# Mutating an antibody Fv against a putative Se/S carrier domain

A methionine stood out at this site, offering a greasy side chain to pack against and a stretch of strand backbone to hydrogen-bond with. It belonged to the target, a putative Se/S carrier protein-like domain-containing protein from Eubacteriales. All structures and effects described here are a structural model's predictions, plausible but never verified by measurement.

Target sequence: MERNYMIITFSSTHQAIHFERLLLGRFAIEMIPTPRDITASCGLSLKFEKEDLSSILDALKAEDLSGKQLYEYIEEKQIRKMITIGWEDAYATKA

Starting Fv: VH: EVQLQQSGPELEKPGASVKISCKASGYTFDYVIMNWVKQSNGKSLEWIGNILDEVDYISYNQKFKGRATLTVDKSSSTAYMQLKSLTSEDSAVYYCARSDLGDNPFYYWGQGTTLTVSS VL: DIQMTQSPASLSASVGETVTITCRASKNIFIKLAWYQQKQGKSPQLLVYNAKNLEEGVPSRFSGSGSGTQFSLKINSLQPEDFGSYYCQHLSFTSVTFGGGTKLEIK

Here is the predicted structure of the unmutated complex.
Amino acid sequence: MERNYMIITFSSTHQAIHFERLLLGRFAIEMIPTPRDITASCGLSLKFEKEDLSSILDALKAEDLSGKQLYEYIEEKQIRKMITIGWEDAYATKA
Amino acid sequence: EVQLQQSGPELEKPGASVKISCKASGYTFDYVIMNWVKQSNGKSLEWIGNILDEVDYISYNQKFKGRATLTVDKSSSTAYMQLKSLTSEDSAVYYCARSDLGDNPFYYWGQGTTLTVSS
Amino acid sequence: DIQMTQSPASLSASVGETVTITCRASKNIFIKLAWYQQKQGKSPQLLVYNAKNLEEGVPSRFSGSGSGTQFSLKINSLQPEDFGSYYCQHLSFTSVTFGGGTKLEIK
Repeated sequence: MERNYMIITFSSTHQAIHFERLLLGRFAIEMIPTPRDITASCGLSLKFEKEDLSSILDALKAEDLSGKQLYEYIEEKQIRKMITIGWEDAYATKA
Repeated sequence: EVQLQQSGPELEKPGASVKISCKASGYTFDYVIMNWVKQSNGKSLEWIGNILDEVDYISYNQKFKGRATLTVDKSSSTAYMQLKSLTSEDSAVYYCARSDLGDNPFYYWGQGTTLTVSS
Repeated sequence: DIQMTQSPASLSASVGETVTITCRASKNIFIKLAWYQQKQGKSPQLLVYNAKNLEEGVPSRFSGSGSGTQFSLKINSLQPEDFGSYYCQHLSFTSVTFGGGTKLEIK
């Protein structure tokens, strides 16, 4: 079974907490340790299901995205693939 | 096995401060969130706050903000909760409880510390 | 912040009966809810996490259900050791709240 989920990384704890508070109660999000295969200055990351990406992008439209990076993880039969997604590409694909 | 050992009972007067300790032992990996919980006789559990020292994060329940201070001493694997300006309403049992990052439940609880505030 | 409303506040039941305790969240918390049991004079102990997953060692007569804003803990065929207090908790890194508790007493 293929499972696609999204991760947002941050440059500071403050940024991570701000995003979590913005999305909490509106979307199924989870604060996780930043995956070890990602190099980031902050050890906190937000995880959510791929199905929510479009709606979460809408909720983040007015936010400063500098210092934050979006990743897609695709897991199937014990194989994990990580894709770095630029914010501009994410919003363009949404349209 | 993870164990949480709290300091013993406290008796204080109104207006005083108290500092309760919670020593962790056993094997632990990665990010440890230490939570503090108050339980008054006949009342529900109240979350006081948590601390995740690895990322310099501390959060407080608004009811306790300004009176409670959470700290960690990594060299002794001990978490502390200080509560100042005590009143009789602070008389309760206080727990430390560990959770892992990732919206996890409180898997491990200390034995509780009884605080009595009386004149 | 998200408020958790637990009911009933107290419940009397006999050994062998089946009981249900409910918990309502003020906002959608999806499946991010835990249940704890606290016996007299003891620390709380985890029973259920993520709404329906039983913690290791918890008897199968306990079951959790629900999602969104409505959740239940069901205890089938009550045993003497099941009497005590039960609490629900919203599972979140930054928004930790407990329900008011349910005291389960022997009838």

Numbering runs sequentially along each chain, without an antibody scheme. Binder residues are marked VH or VL, and all others are the target's.

The methionine, Met31, lay in a strand with Glu30, Ile32 and Pro33. The site also included Leu44 on another strand, the helical residues Thr13, Ile17, Glu20 and Arg21, and a loop from Leu24 to Ile29.

## Step 1: VH V55E and VL T94S

VH Val55, in CDR-H2, packed against Leu44 and hydrogen-bonded to Thr13 through its backbone. VL Thr94, in CDR-L3, touched Ile17 and Glu20 and hydrogen-bonded to the latter. With glutamate and serine in their places, the modelled interaction got stronger, and the pair became the running best.

VH Glu55 hydrogen-bonded to Thr13 and the Gly43 backbone and rested against Cys42. VL Ser94 kept the Ile17 contact and the Glu20 bond. VH Asp103 gained backbone bonds with Met31, while VH Tyr31 left Pro33 and VH Leu101 left Ile32. The added hydrogen bonds may have driven the gain, though neither mutation was tested alone.

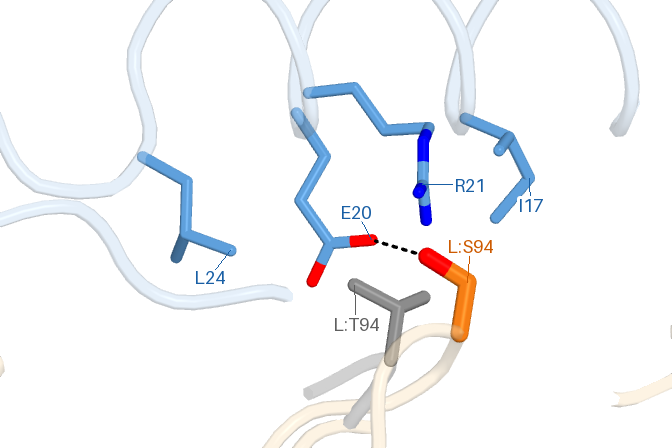
VL T94S beside Ile17, Glu20, Arg21 and Leu24, with the old side chain gray, the new one orange and target residues blue. Throughout, dashed lines are the polar contacts of just the one model drawn; only those that persist from model to model count as bonds in the text.

## Step 2: VH Y31W and VL S95E

VH Tyr31, in CDR-H1, now had no lasting contact, and VL Ser95 only grazed Arg21 and Leu24. Exchanging them for tryptophan and glutamate was computed to be favorable, so both were carried forward.

VL Glu95 packed against Arg21 and Leu24, whereas VH Trp31 just brushed Gly43. VL Asp1 lost a salt bridge to Arg21. The glutamate's longer reach and its charge near an arginine offered a plausible reason, but the tryptophan's share remained unknown.

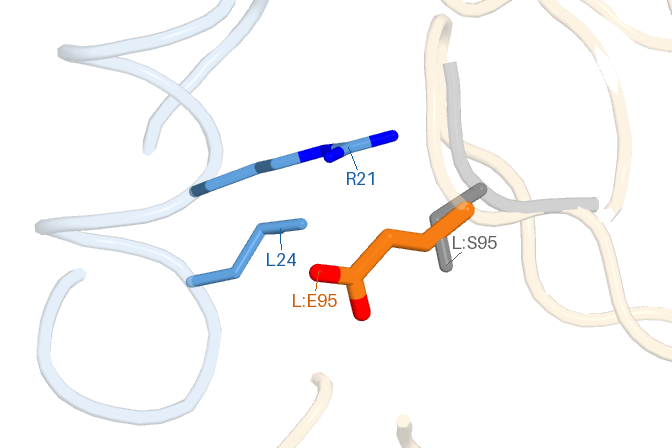
VL S95E with Arg21 and Leu24.

## Step 3: VH E55D and VL F93G

VH Glu55 bonded to Thr13 and the Gly43 backbone. VL Phe93 lay against Thr13, Ile17, Met31 and Leu44, its backbone bonded to Glu20. Shortening the first to aspartate and stripping the second to glycine was predicted to be severely damaging.

No reliable pose emerged. Removing the ring probably emptied a hydrophobic patch joining helix and strands, although the shorter acid may also have mattered.

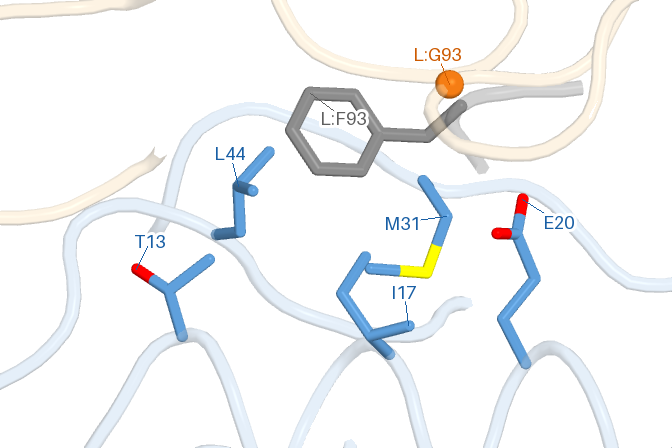
VL F93G, overlaid on the earlier pose, with Thr13, Ile17, Glu20, Met31 and Leu44.

## Step 4: VL F93G/S94D

The same glycine mutation was paired with aspartate at VL Ser94, which touched Ile17 and hydrogen-bonded to Glu20 and Arg21. The modelled interaction got far weaker.

Again the Fv could not be placed with confidence. Besides losing the ring, this variant swapped a hydroxyl that could donate a bond to Glu20 for a carboxylate likely to repel it.

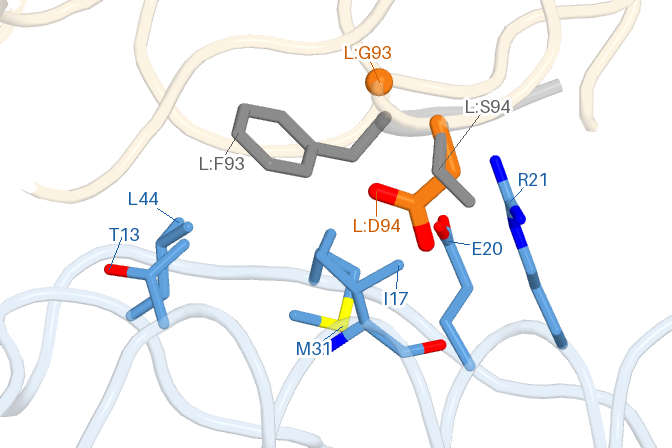
VL F93G/S94D on the earlier pose, among Thr13, Ile17, Glu20, Arg21, Met31 and Leu44.

## Step 5: VH Y57F/P105A

VH Tyr57, in CDR-H2, rested on Thr13 and Ile17, while VH Pro105 had no persistent target contact. Phenylalanine and alanine here were computed to be highly unfavorable.

VH Phe57 kept both contacts, and VH Ala105 made none. VH Leu52 and VH Leu101 gained packing, and VH Asp103 moved off Glu30. These changes did not explain so large a loss; the proline may have been holding CDR-H3 in shape.

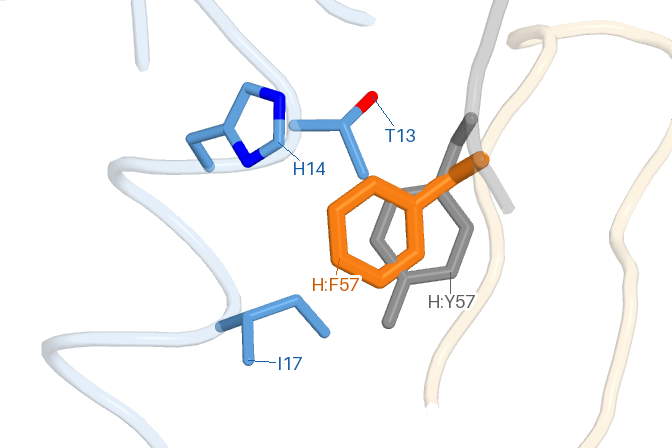
VH Y57F near Thr13, His14 and Ile17.

## Step 6: VL F30L

VL Phe30, in CDR-L1, spread across Arg26, Phe27 and Ala28. Leucine, the only mutation in this step, was predicted to be very harmful.

VL Leu30 reached only Arg26. VL Phe93 also lost its backbone bond to Glu20, and VH Asp103 its packing on Glu30. A broad, flat ring apparently covered this loop in a way that a smaller, branched side chain could not.

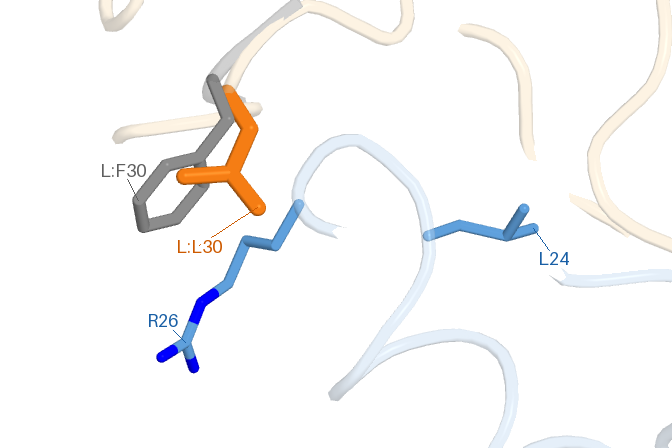
VL F30L with Leu24 and Arg26, the old binder overlaid on the new pose.

## Step 7: VH Y57N

VH Tyr57, still against Thr13 and Ile17, was changed to asparagine. The prediction was that this was advantageous, and the variant became the running best.

VH Asn57 traded ring packing for a hydrogen bond to Thr13, while VH Glu55 lost its bonds to Thr13 and Gly43. Farther away, VL Ile2 met Leu24 and VL Lys27 met Gly25. A compact polar side chain seemed to suit the threonine and may have let the Fv settle toward the target's loop.

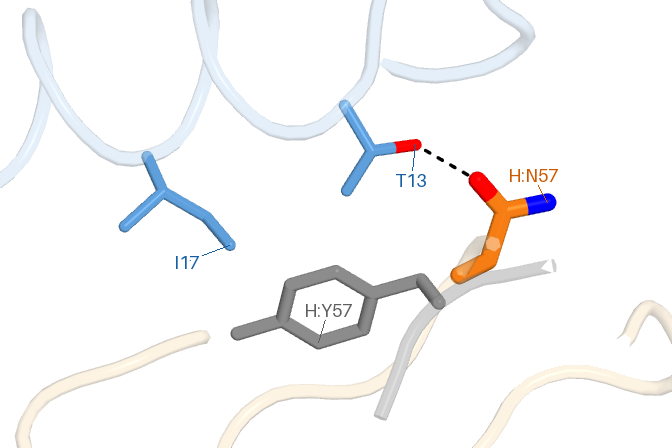
VH Y57N beside Thr13 and Ile17.

## Step 8: VH D103R and VL S94D

VH Asp103, in CDR-H3, packed on Glu30 and Met31 and bonded to the Met31 backbone, despite lying near the like charges of Glu20 and Glu30. It became arginine, while VL Ser94, bonded to Glu20 and Arg21, became aspartate. The pair was computed to be strongly unfavorable.

No dependable pose was found. Arginine might have complemented the glutamates, but its bulk, or the new acid beside Glu20, may have outweighed that.

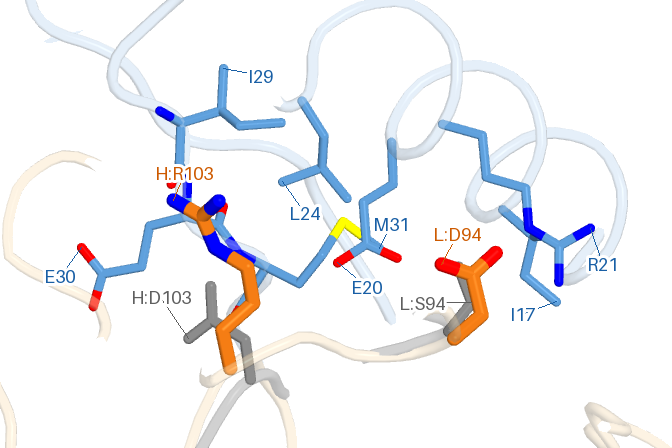
VH D103R and VL S94D on the earlier pose, with Ile17, Glu20, Arg21, Leu24, Ile29, Glu30 and Met31.

## Step 9: VH N57R

Arginine replaced VH Asn57, whose one contact was the hydrogen bond to Thr13. The modelled interaction became much weaker.

The model settled on no convincing arrangement. Since tyrosine had fitted here, size alone was an unlikely cause; arginine's length and positive charge together may have suited the spot poorly.

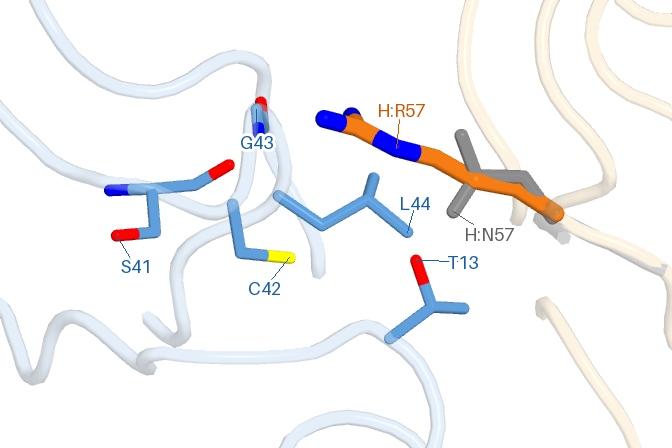
VH N57R on the earlier pose, near Thr13, Ser41, Cys42, Gly43 and Leu44.

## Step 10: VH D56I/D103Y

VH Asp56 only skimmed Thr13, while VH Asp103 held the Met31 backbone. Isoleucine and tyrosine in their places were predicted to be harmful, and the running best stayed.

VH Ile56 remained peripheral. VH Tyr103 hydrogen-bonded to Glu20 and packed against it, Ile29, Glu30 and Met31. It lacked the aspartate's bonds to the Met31 backbone, although VH Gly102 picked one up. Extra packing and relief from repulsion perhaps could not repay that loss, but the isoleucine could also have been responsible.

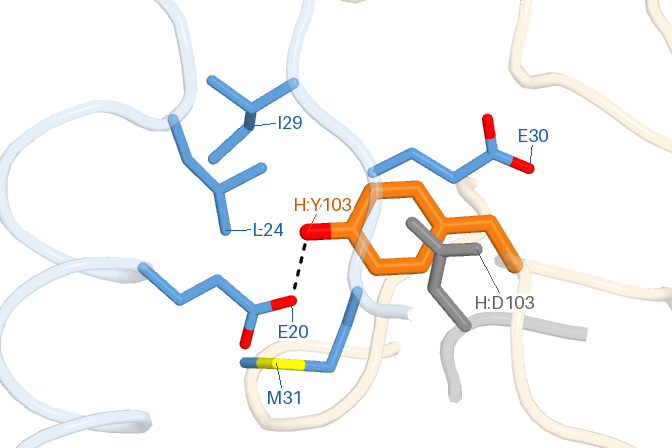
VH D103Y with Glu20, Leu24, Ile29, Glu30 and Met31.

## Step 11: VH G102T

VH Gly102 lay in light contact with Met31, Ile32 and Leu44. With threonine there, the modelled interaction got weaker.

VH Thr102 merely grazed Glu30, and VH Asp103 moved away from that residue. New contacts appeared between VH Trp31 and Pro33 and between VL Ser92 and Leu24. Glycine's small size or backbone freedom probably helped CDR-H3 lie close to the strand.

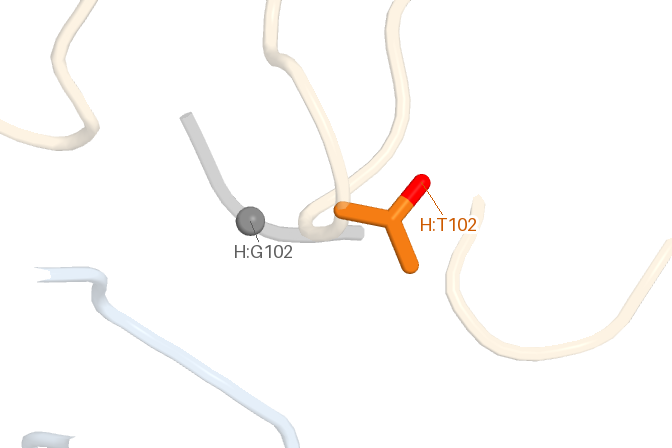
VH G102T with the old binder overlaid on the new pose and no target residue near enough to draw.

## Step 12: VL S94H/E95V

VL Ser94 touched Ile17 and bonded to Glu20 and Arg21, and VL Glu95 lay against Leu24. Mutating them to histidine and valine was predicted to be very damaging.

The pose became uncertain. Histidine may have crowded the helix, and valine lacked the glutamate's reach and charge, but their effects could not be separated.

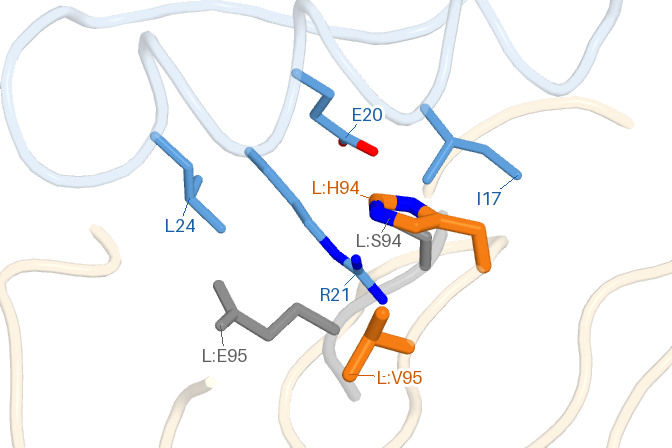
VL S94H/E95V with Ile17, Glu20, Arg21 and Leu24.

## Step 13: VL K32H/S92E

VL Lys32 faintly touched Glu30, as VL Ser92 did Glu20 and Leu24. Histidine and glutamate at these positions were computed to be deeply unfavorable.

No trustworthy complex formed in the model. Such light contacts explained little, but charge might: the pair removed a positive group and added a negative one near two target glutamates.

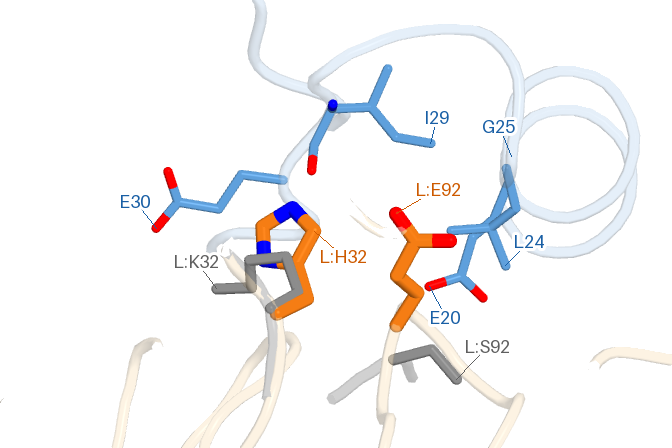
VL K32H/S92E on the earlier pose, with Glu20, Leu24, Gly25, Ile29 and Glu30.

## Step 14: VH G102E and VL F93E

VH Gly102 brushed Met31, Ile32 and Leu44, and VL Phe93 packed against Ile17, Met31 and Leu44. Turning both into glutamate greatly weakened the modelled interaction.

The placement was again unreliable. Two carboxylates facing a hydrophobic patch would probably have had to shed water with little in return.

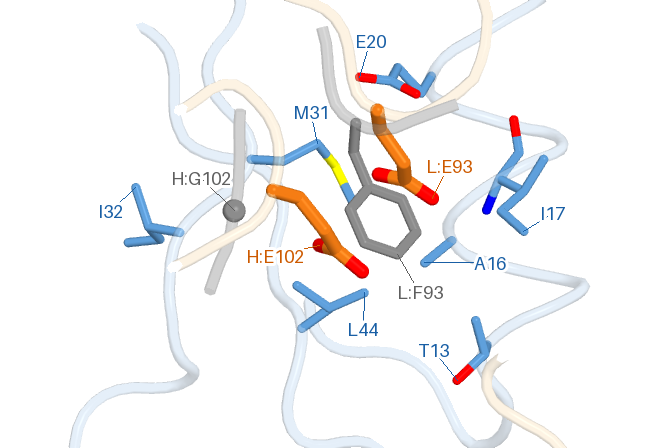
VL F93E and VH G102E on the earlier pose, among Thr13, Ala16, Ile17, Glu20, Met31, Ile32 and Leu44.

## Step 15: VL S92N/S94W

VL Ser92 sat loosely by Glu20 and Leu24, while VL Ser94 held its bonds to the helix. Asparagine and tryptophan here were predicted to be extremely harmful.

The model offered no firm pose. Both side chains grew, and the indole in particular may have found no room where a small hydroxyl had met Glu20.

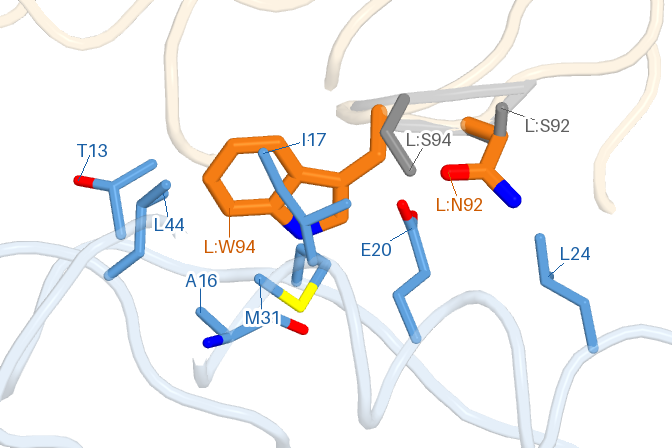
VL S92N/S94W on the earlier pose, with Thr13, Ala16, Ile17, Glu20, Leu24, Met31 and Leu44.

## The final design

The best design overall came from step 7 and carried VH Y31W/V55E/Y57N and VL T94S/S95E. Its modelled interaction was far stronger than the starting Fv's, and its interface was predicted with confidence.

Final Fv: VH: EVQLQQSGPELEKPGASVKISCKASGYTFDWVIMNWVKQSNGKSLEWIGNILDEEDNISYNQKFKGRATLTVDKSSSTAYMQLKSLTSEDSAVYYCARSDLGDNPFYYWGQGTTLTVSS VL: DIQMTQSPASLSASVGETVTITCRASKNIFIKLAWYQQKQGKSPQLLVYNAKNLEEGVPSRFSGSGSGTQFSLKINSLQPEDFGSYYCQHLSFSEVTFGGGTKLEIK

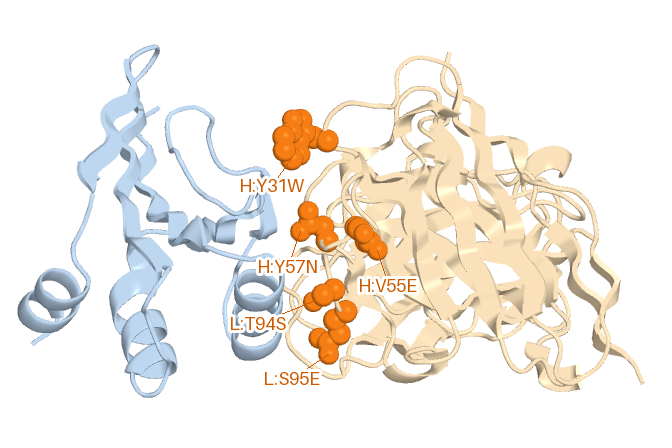
The final complex, with the target pale blue, the binder pale orange and the side chains that differ from the start as orange spheres.

## What this target wants from a binder

The predictions favored two aromatic anchors: VL Phe30 across the Arg26 to Ala28 loop, and VL Phe93 on Ile17, Met31 and Leu44. Along the helix, they favored small polar side chains, with VH Asn57 bonding to Thr13 and VL Ser94 to Glu20. VL Glu95 helped cover Leu24. Along the strand, they favored a close-lying CDR-H3, with VH Leu101 on Pro33 and Leu44, a glycine at VH 102, and VH Asp103 bonded to the Met31 backbone despite the nearby acids.

Single mutations argued against leucine at VL 30, arginine at VH 57 and threonine at VH 102. Paired mutations, which left the blame less certain, argued against removing the VL Phe93 ring, putting bulk or negative charge at VL 92 or VL 94, and replacing VH Asp103 or VH Pro105.